Substitutions in a nanobody against a bacterial DUF1476 protein

The target is a DUF1476 domain-containing protein from bacteria.

Target sequence: MSLDEFREREKAFEAKYLHDEELVFKIKIKQNRLFAAWAADLLGYKHKKAEDYINKIILIDLQQNKGETVLQTIILHLKEAKVQISEHRIHKEFERFYDLAHKAIMEKEEV

Starting nanobody, numbered sequentially rather than by an antibody scheme: EVQLVESGGGTVQPGGSLRLSCEVSGTGFRILFIGWDRQAPGKQRELVATIIGDDRILYADSVKGRFAISRDKDKNTVYLEMNNLKPEDTAVYYCDVPTFNLISRRASRSWGQGTQVTVSS

Predicted complex (target, then binder):
Amino acid sequence: MSLDEFREREKAFEAKYLHDEELVFKIKIKQNRLFAAWAADLLGYKHKKAEDYINKIILIDLQQNKGETVLQTIILHLKEAKVQISEHRIHKEFERFYDLAHKAIMEKEEV
Amino acid sequence: EVQLVESGGGTVQPGGSLRLSCEVSGTGFRILFIGWDRQAPGKQRELVATIIGDDRILYADSVKGRFAISRDKDKNTVYLEMNNLKPEDTAVYYCDVPTFNLISRRASRSWGQGTQVTVSS
Repeated sequence: MSLDEFREREKAFEAKYLHDEELVFKIKIKQNRLFAAWAADLLGYKHKKAEDYINKIILIDLQQNKGETVLQTIILHLKEAKVQISEHRIHKEFERFYDLAHKAIMEKEEV
Repeated sequence: EVQLVESGGGTVQPGGSLRLSCEVSGTGFRILFIGWDRQAPGKQRELVATIIGDDRILYADSVKGRFAISRDKDKNTVYLEMNNLKPEDTAVYYCDVPTFNLISRRASRSWGQGTQVTVSS
């Protein structure tokens, strides 16, 4: 699935569920928590330091600042730490964590 | 409709303490998270402490270990205990309460009017 096809699927899902912004919020938080944990591992953070990193990322997610996103923040951190990973791969991982978060949240709403 | 009543701001010396409170009232909504933002002159508003979900508490690094957020669910009130205050904590502090409307199923975000905290030597 291409990045454009993924974004179109995501847009269609959000349009279909537009009336339930609590689900959108929960999925976004879960996605960003998973993404931050993945990034923390690549940065070599363990235990308390990894938890502190994840919590800082979630705080950024909750903050409404112009020009700041979790994705941009994590790309910058990985680049500054010279982690051997392309920006394209980072974007693909972010999308994968959306799918994982979506599945986890929707399975809790089943039955 | 959500109503917010803030109190507790003031002027203190460095090392002093203050307790902010925010009473949240109204019906027909569920709170997504509740916390405290601050905005110093010429700076962007920043979220310094928050409770998300039932029990996850997050702090900005600049206040960790000095500030404590808590919530009294029976009174629907959130508190910010601010200890060992520093000049850089000087800001207007806002109660920050994003909610989910149970009928429309849409989110909205409410801030109080803010309360001034001044730490001067």

Every structure and effect on binding described here comes from calculation, not from experiment.

Variant 1. L58I alters a CDR2 leucine that rests against target N55, I58 and L59. The variant is predicted to bind about as well as the starting nanobody, which remains the working design. Isoleucine touches the same residues, although binder R45 loses its hydrogen bond to target Q63. The site appears indifferent to where this aliphatic side chain branches.

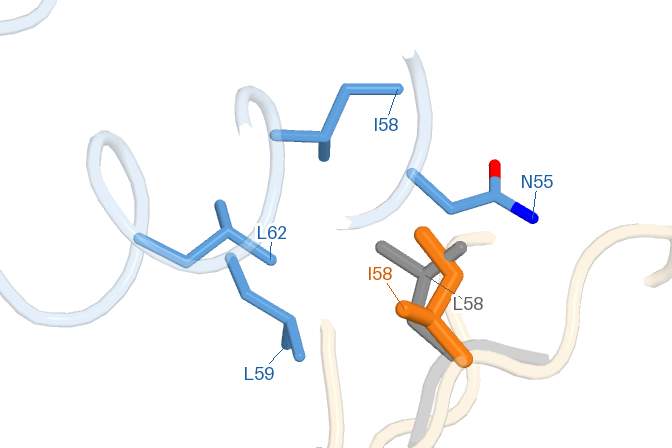
L58I with target N55, I58, L59 and L62, showing the old side chain in gray, the new one in orange and target residues in blue. In every panel, a dashed line is a polar contact in that particular model; a bond that most other predictions lack is treated as absent in the text.

Variant 2. I52M replaces a CDR2 isoleucine in contact with target L62. The calculation favors the substitution, and it enters the working design. Methionine also lies against L62, and the bond from binder R45 to target Q63 is again lost. A flexible side chain may fit this nonpolar surface more easily, but the contacts do not explain the gain.

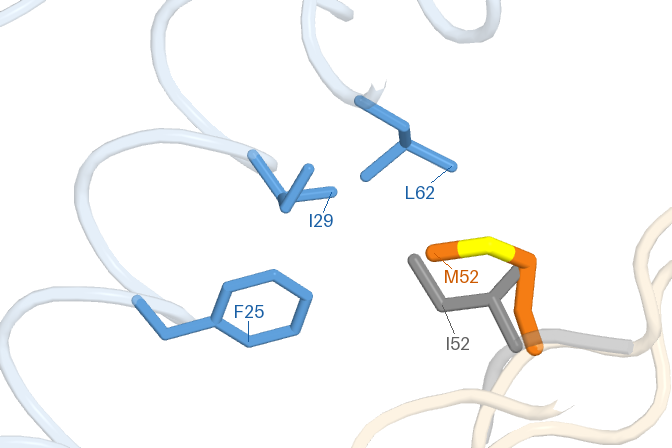
I52M beside target F25, I29 and L62.

Variant 3. R56W + R106K + A107V spans two loops. In CDR2, R56 presses against the like-charged target R33; in CDR3, R106 touches target E21 and A107 makes a backbone hydrogen bond with it. The variant is predicted to bind more tightly, and all three substitutions are kept. W56 covers target I29, R33 and I58 and hydrogen-bonds to N55. K106 forms a salt bridge with target E21, V107 adds packing to the backbone bond, and binder D61 pairs with target K56. Exchanging charge repulsion for broad aromatic contact plausibly helps, though the contributions cannot be separated.

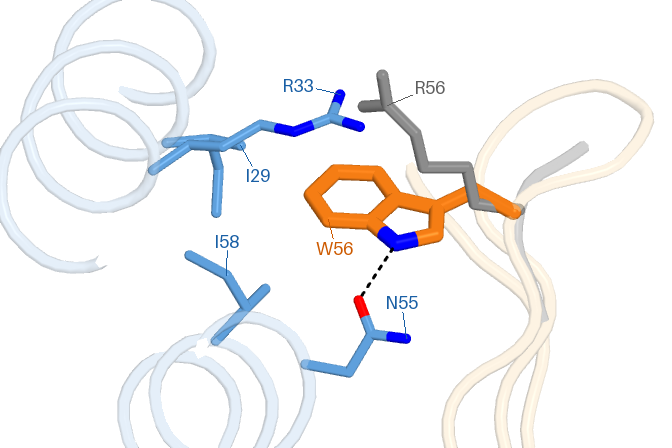
R56W among target I29, R33, N55 and I58.

Variant 4. F33P substitutes proline for a CDR1 phenylalanine that lies against target F25 and L62. Predicted binding is far worse, and F33 stays. The complex cannot be modelled reliably, so the new contacts are unknown. Proline probably gives up the ring's hydrophobic packing and may also distort the backbone.

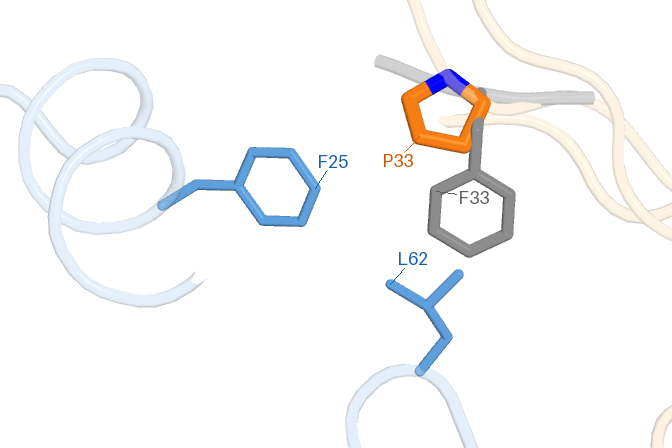
F33P laid onto the earlier design's pose, with target F25 and L62.

Variant 5. F100W enlarges the CDR3 ring that touches target D20 and E22. The calculation strongly disfavors it, leaving the working design unchanged. No dependable binding orientation emerges. The indole may not fit the space that phenylalanine occupies, which suggests that aromatic character alone is insufficient here.

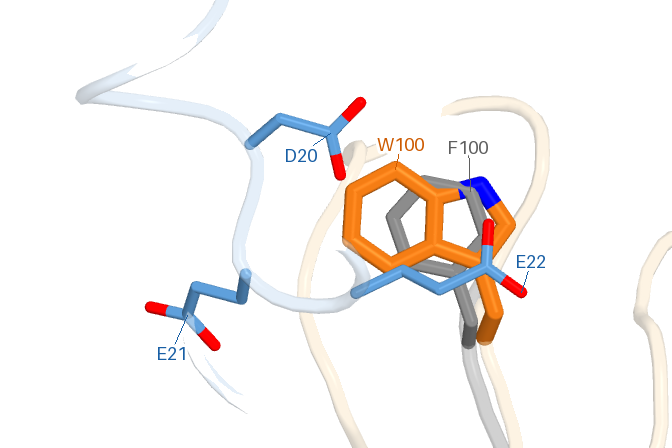
F100W overlaid on the earlier design's pose, near target D20, E21 and E22.

Variant 6. L32E puts a carboxylate where a CDR1 leucine contacts target E22 and F25. The variant is predicted to bind more weakly and is set aside. E32 forms a salt bridge with target K26 but sits near the negative E22, and the nanobody shifts. Binder F33, P98 and F100 gain contact with target K26, F25 and V24, respectively, while binder F33, L47 and D61 part from target L62, L59 and K56. Repulsion and the displaced contacts likely outweigh the new ion pair.

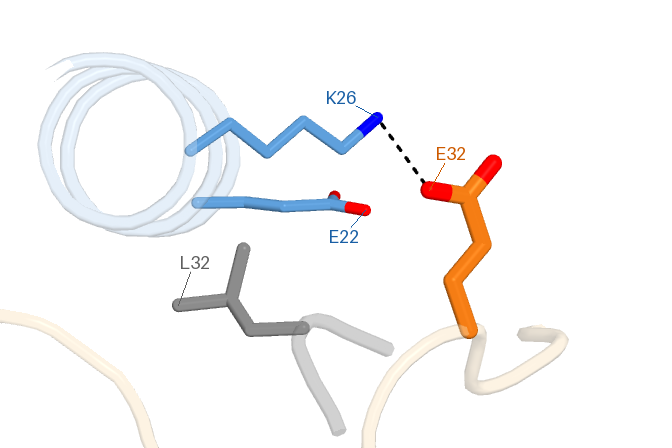
L32E with target E22 and K26, the old binder laid onto the new pose.

Variant 7. R30K + F100N + R105K + R109K changes three arginines and a ring. Binder R30 forms a salt bridge with target E22, and F100 touches target D20 and E22. Binder R105 pairs with target D20 and bonds backbone to backbone with E21, while R109 hydrogen-bonds to the backbone of target L62. The variant is predicted to bind far worse and is dropped. Without a trustworthy model, the cause is uncertain. Lysine preserves charge but not arginine's reach or bonding geometry, and asparagine offers less packing surface than phenylalanine.

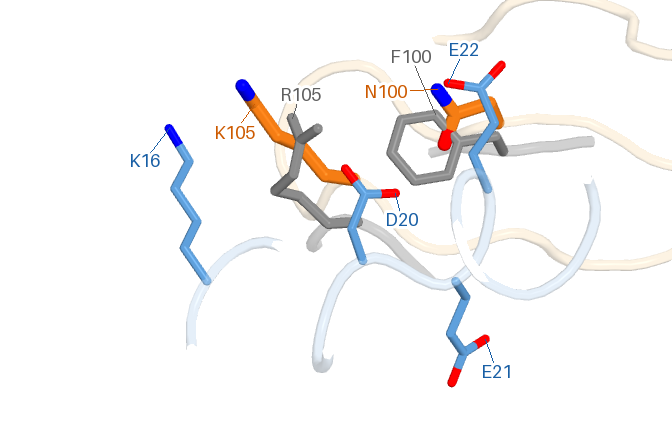
F100N and R105K placed on the earlier design's pose, with target K16, D20, E21 and E22.

Variant 8. L58A + K106R + V107L affects the leucine against target N55, I58 and L59, along with two CDR3 residues that hold target E21. The combination is heavily disfavored by the calculation and is not kept. Its placement on the target is unresolved. Since earlier designs accommodate arginine at 106, the likelier causes are lost packing at 58 or a poor fit of leucine at 107.

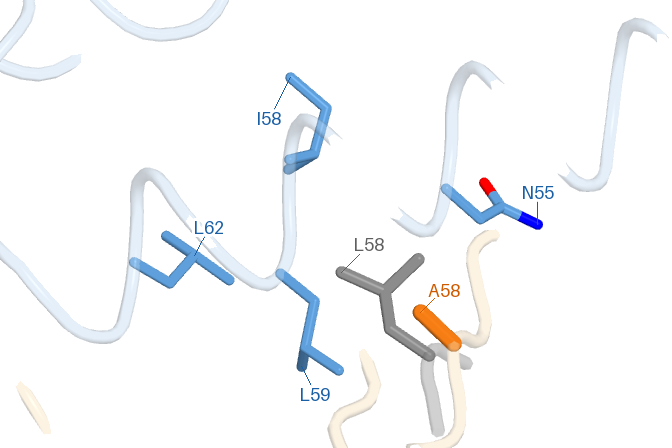
L58A beside target N55, I58, L59 and L62.

Variant 9. R30G + F33H + F100L replaces the arginine paired with target E22, the ring on target F25 and L62, and the ring on target D20 and E22. Much weaker binding is predicted, so the working design stands. No reliable complex is obtained. Glycine cannot form the salt bridge, histidine is more polar than phenylalanine, and leucine lacks a flat face; any of these could contribute.

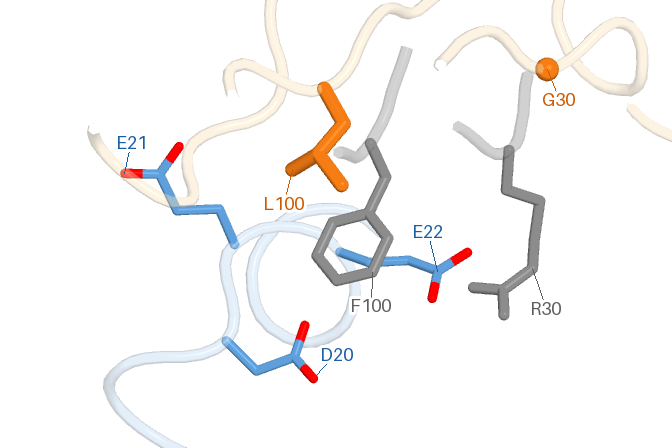
F100L and R30G superimposed on the earlier design's pose, with target D20, E21 and E22.

Variant 10. W56Y exchanges the tryptophan that spans target I29, R33 and I58 and hydrogen-bonds to N55. The variant is predicted to bind much more weakly, and W56 is retained. The model leaves tyrosine's contacts uncertain. Its smaller ring and differently placed hydrogen-bond donor may be unable to reproduce the indole's fit, though this does not explain why the earlier arginine supports a defined complex.

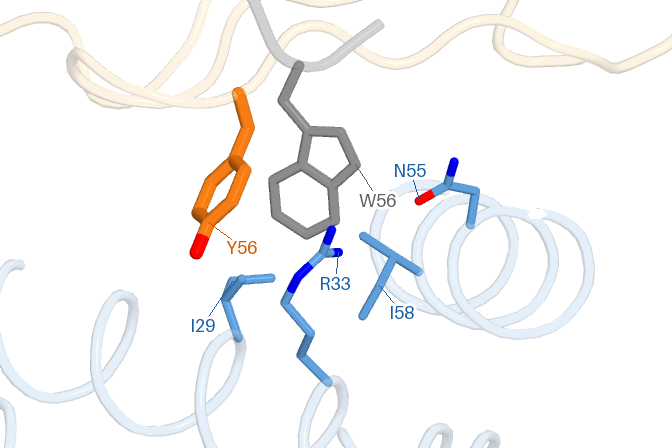
W56Y among target I29, R33, N55 and I58.

Variant 11. R30Q + F33R + I57M + R105Y alters the arginines paired with target E22 and D20, the phenylalanine on target F25 and L62, and a CDR2 isoleucine with no consistent target contact. The calculation strongly disfavors the set, and none of it is carried forward. No clear binding mode is found. Removing those salt bridges while putting a charge against a hydrophobic patch is a plausible cause; the effect of I57M is unknown.

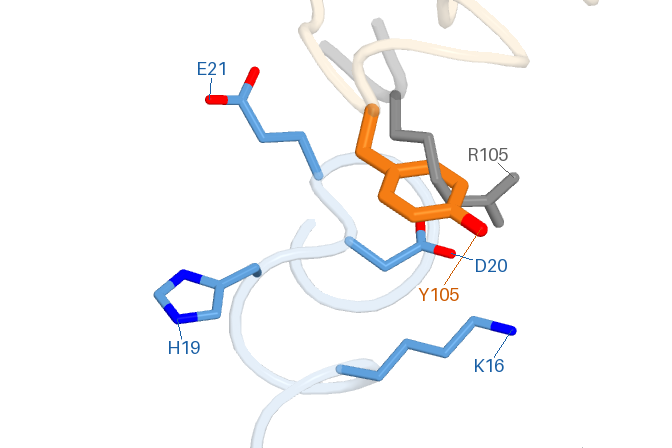
R105Y laid onto the earlier design's pose, with target K16, H19, D20 and E21.

Variant 12. F33Y + Y59W + F100L changes three binder aromatics. F33 sits on target F25 and L62, Y59 only grazes target L59, and F100 meets target D20 and E22. The variant is predicted to bind far worse and is discarded. Its geometry is too uncertain to assign contacts. An added hydroxyl at 33, extra bulk at 59 or the missing ring at 100 could each be responsible.

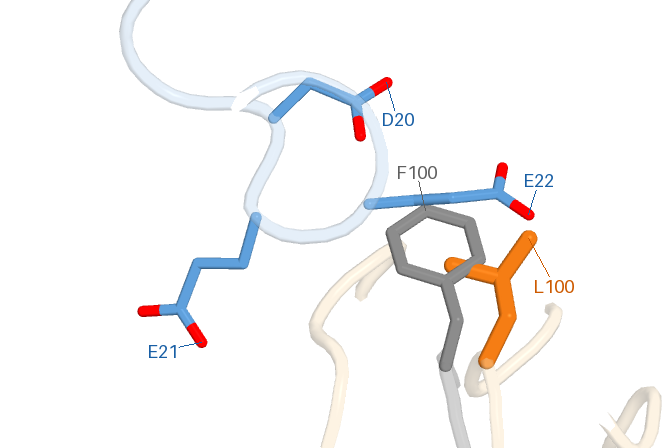
F100L overlaid on the earlier design's pose, beside target D20, E21 and E22.

Variant 13. L32Y introduces an aromatic ring in place of the leucine against target E22 and F25. Predicted binding is much weaker, and leucine stays. The nanobody cannot be positioned with confidence, but tyrosine may crowd the target helix. Together with L32E, this suggests a preference for a moderately sized nonpolar residue.

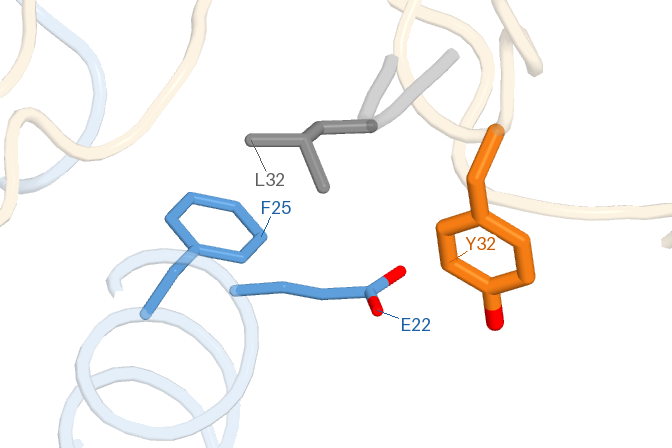
L32Y placed on the earlier design's pose, with target E22 and F25.

Variant 14. W56E + L58N + V107R makes three binder positions more polar. W56 contacts target I29, R33, N55 and I58, L58 contacts target N55, I58 and L59, and V107 engages target E21. The variant is disfavored by the calculation and is not adopted. E56 and R107 form salt bridges with target R33 and E21, respectively, N58 still touches target I58 and L59, and binder T50 reaches target L62. However, E56 lacks tryptophan's other contacts, and target E21 loses its backbone bond with binder R105 and its packing with K106. The new charge pairs apparently do not repay these losses.

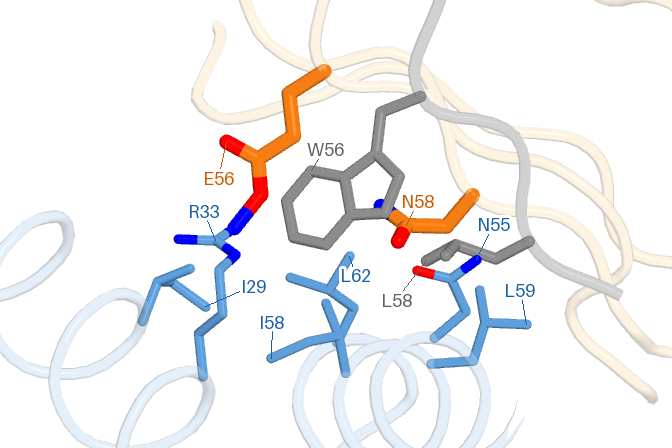
L58N and W56E with target I29, R33, N55, I58, L59 and L62.

Variant 15. P98F replaces a CDR3 proline that makes no lasting contact with the target. The variant is predicted to bind better and becomes the working design. F98 reaches target F25, which binder L32 and F33 already touch. The ring probably extends this hydrophobic cluster without sacrificing an existing contact.

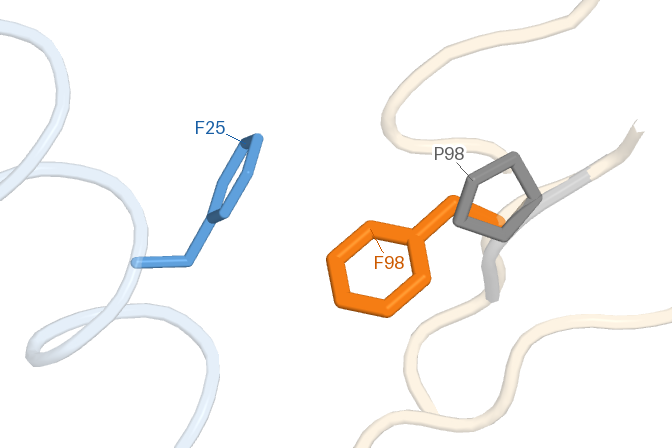
P98F beside target F25.

Variant 16. M52I + D54R + L58V + S108R mainly concerns CDR2. At this stage M52 touches target F25, I29 and L62, and L58 touches target N55, I58 and L59; binder D54 and S108 have no persistent partner on the target. Tighter binding is predicted, and all four substitutions are kept. R54 forms a salt bridge with target E110, binder W56 gains contact with target V111, and binder R45 recovers its bond to target Q63. I52 gives up target F25 and V58 gives up target I58, while R108 remains unengaged. Reversing the charge near the target's acidic C-terminus may account for the gain, but no variant tests this alone.

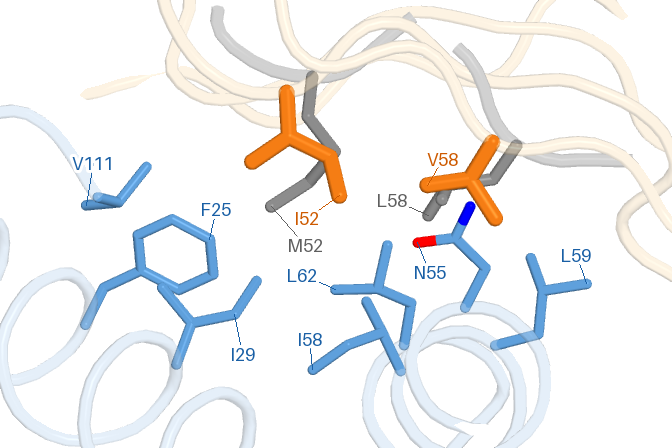
M52I and L58V with target F25, I29, N55, I58, L59, L62 and V111.

Variant 17. R109Y replaces the CDR3 arginine that hydrogen-bonds to the backbone of target L62. The calculation strongly disfavors it, and R109 remains. Tyrosine makes no stable target contact. Binder L47 also loses its backbone hydrogen bond with target Q63, and binder R54 separates from target E110. These wider losses suggest that R109 helps orient the whole nanobody.

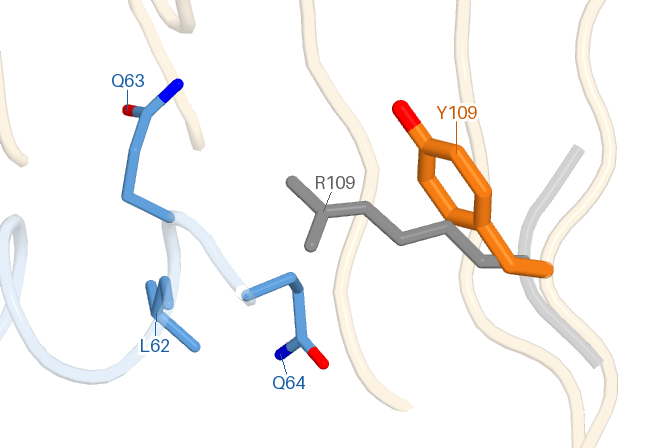
R109Y near target L62, Q63 and Q64.

The best design is variant 16, which has a confidently modelled interface and is predicted to bind far better than the starting nanobody. It carries D54R + R56W + L58V + P98F + R106K + A107V + S108R, with position 52 back at isoleucine.

Final sequence: EVQLVESGGGTVQPGGSLRLSCEVSGTGFRILFIGWDRQAPGKQRELVATIIGRDWIVYADSVKGRFAISRDKDKNTVYLEMNNLKPEDTAVYYCDVFTFNLISRKVRRSWGQGTQVTVSS

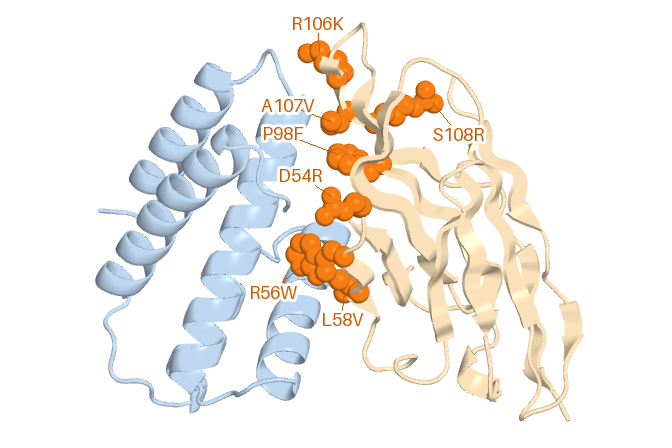
The final complex, with the target in pale blue, the binder in pale orange and side chains that differ from the start as orange spheres.

The predictions favor a binder that covers target F25, I29 and L62 with nonpolar side chains: leucine at 32, phenylalanine at 33 and 98, and isoleucine or methionine at 52. Alongside, they favor tryptophan at 56, across target I29, R33 and I58, and a branched aliphatic residue at 58, against target N55 and L59.

Around this core, the favored design meets acidic residues with positive charge, pairing binder R30, R105, K106, R54 and K64 with target E22, D20, E21, E110 and D52, respectively, although none of these pairs is tested alone. It also keeps binder F100 against target E22, V107 against target E21, and the hydrogen bonds from binder R109 to target L62 and from framework R45 and L47 to target Q63.

The calculations argue against an acidic or bulky residue at binder position 32, proline at 33, tyrosine at 109, and trading broad packing for salt bridges. Even exchanges between aromatics call for caution, since tyrosine at 56 and tryptophan at 100 are each predicted to weaken binding greatly.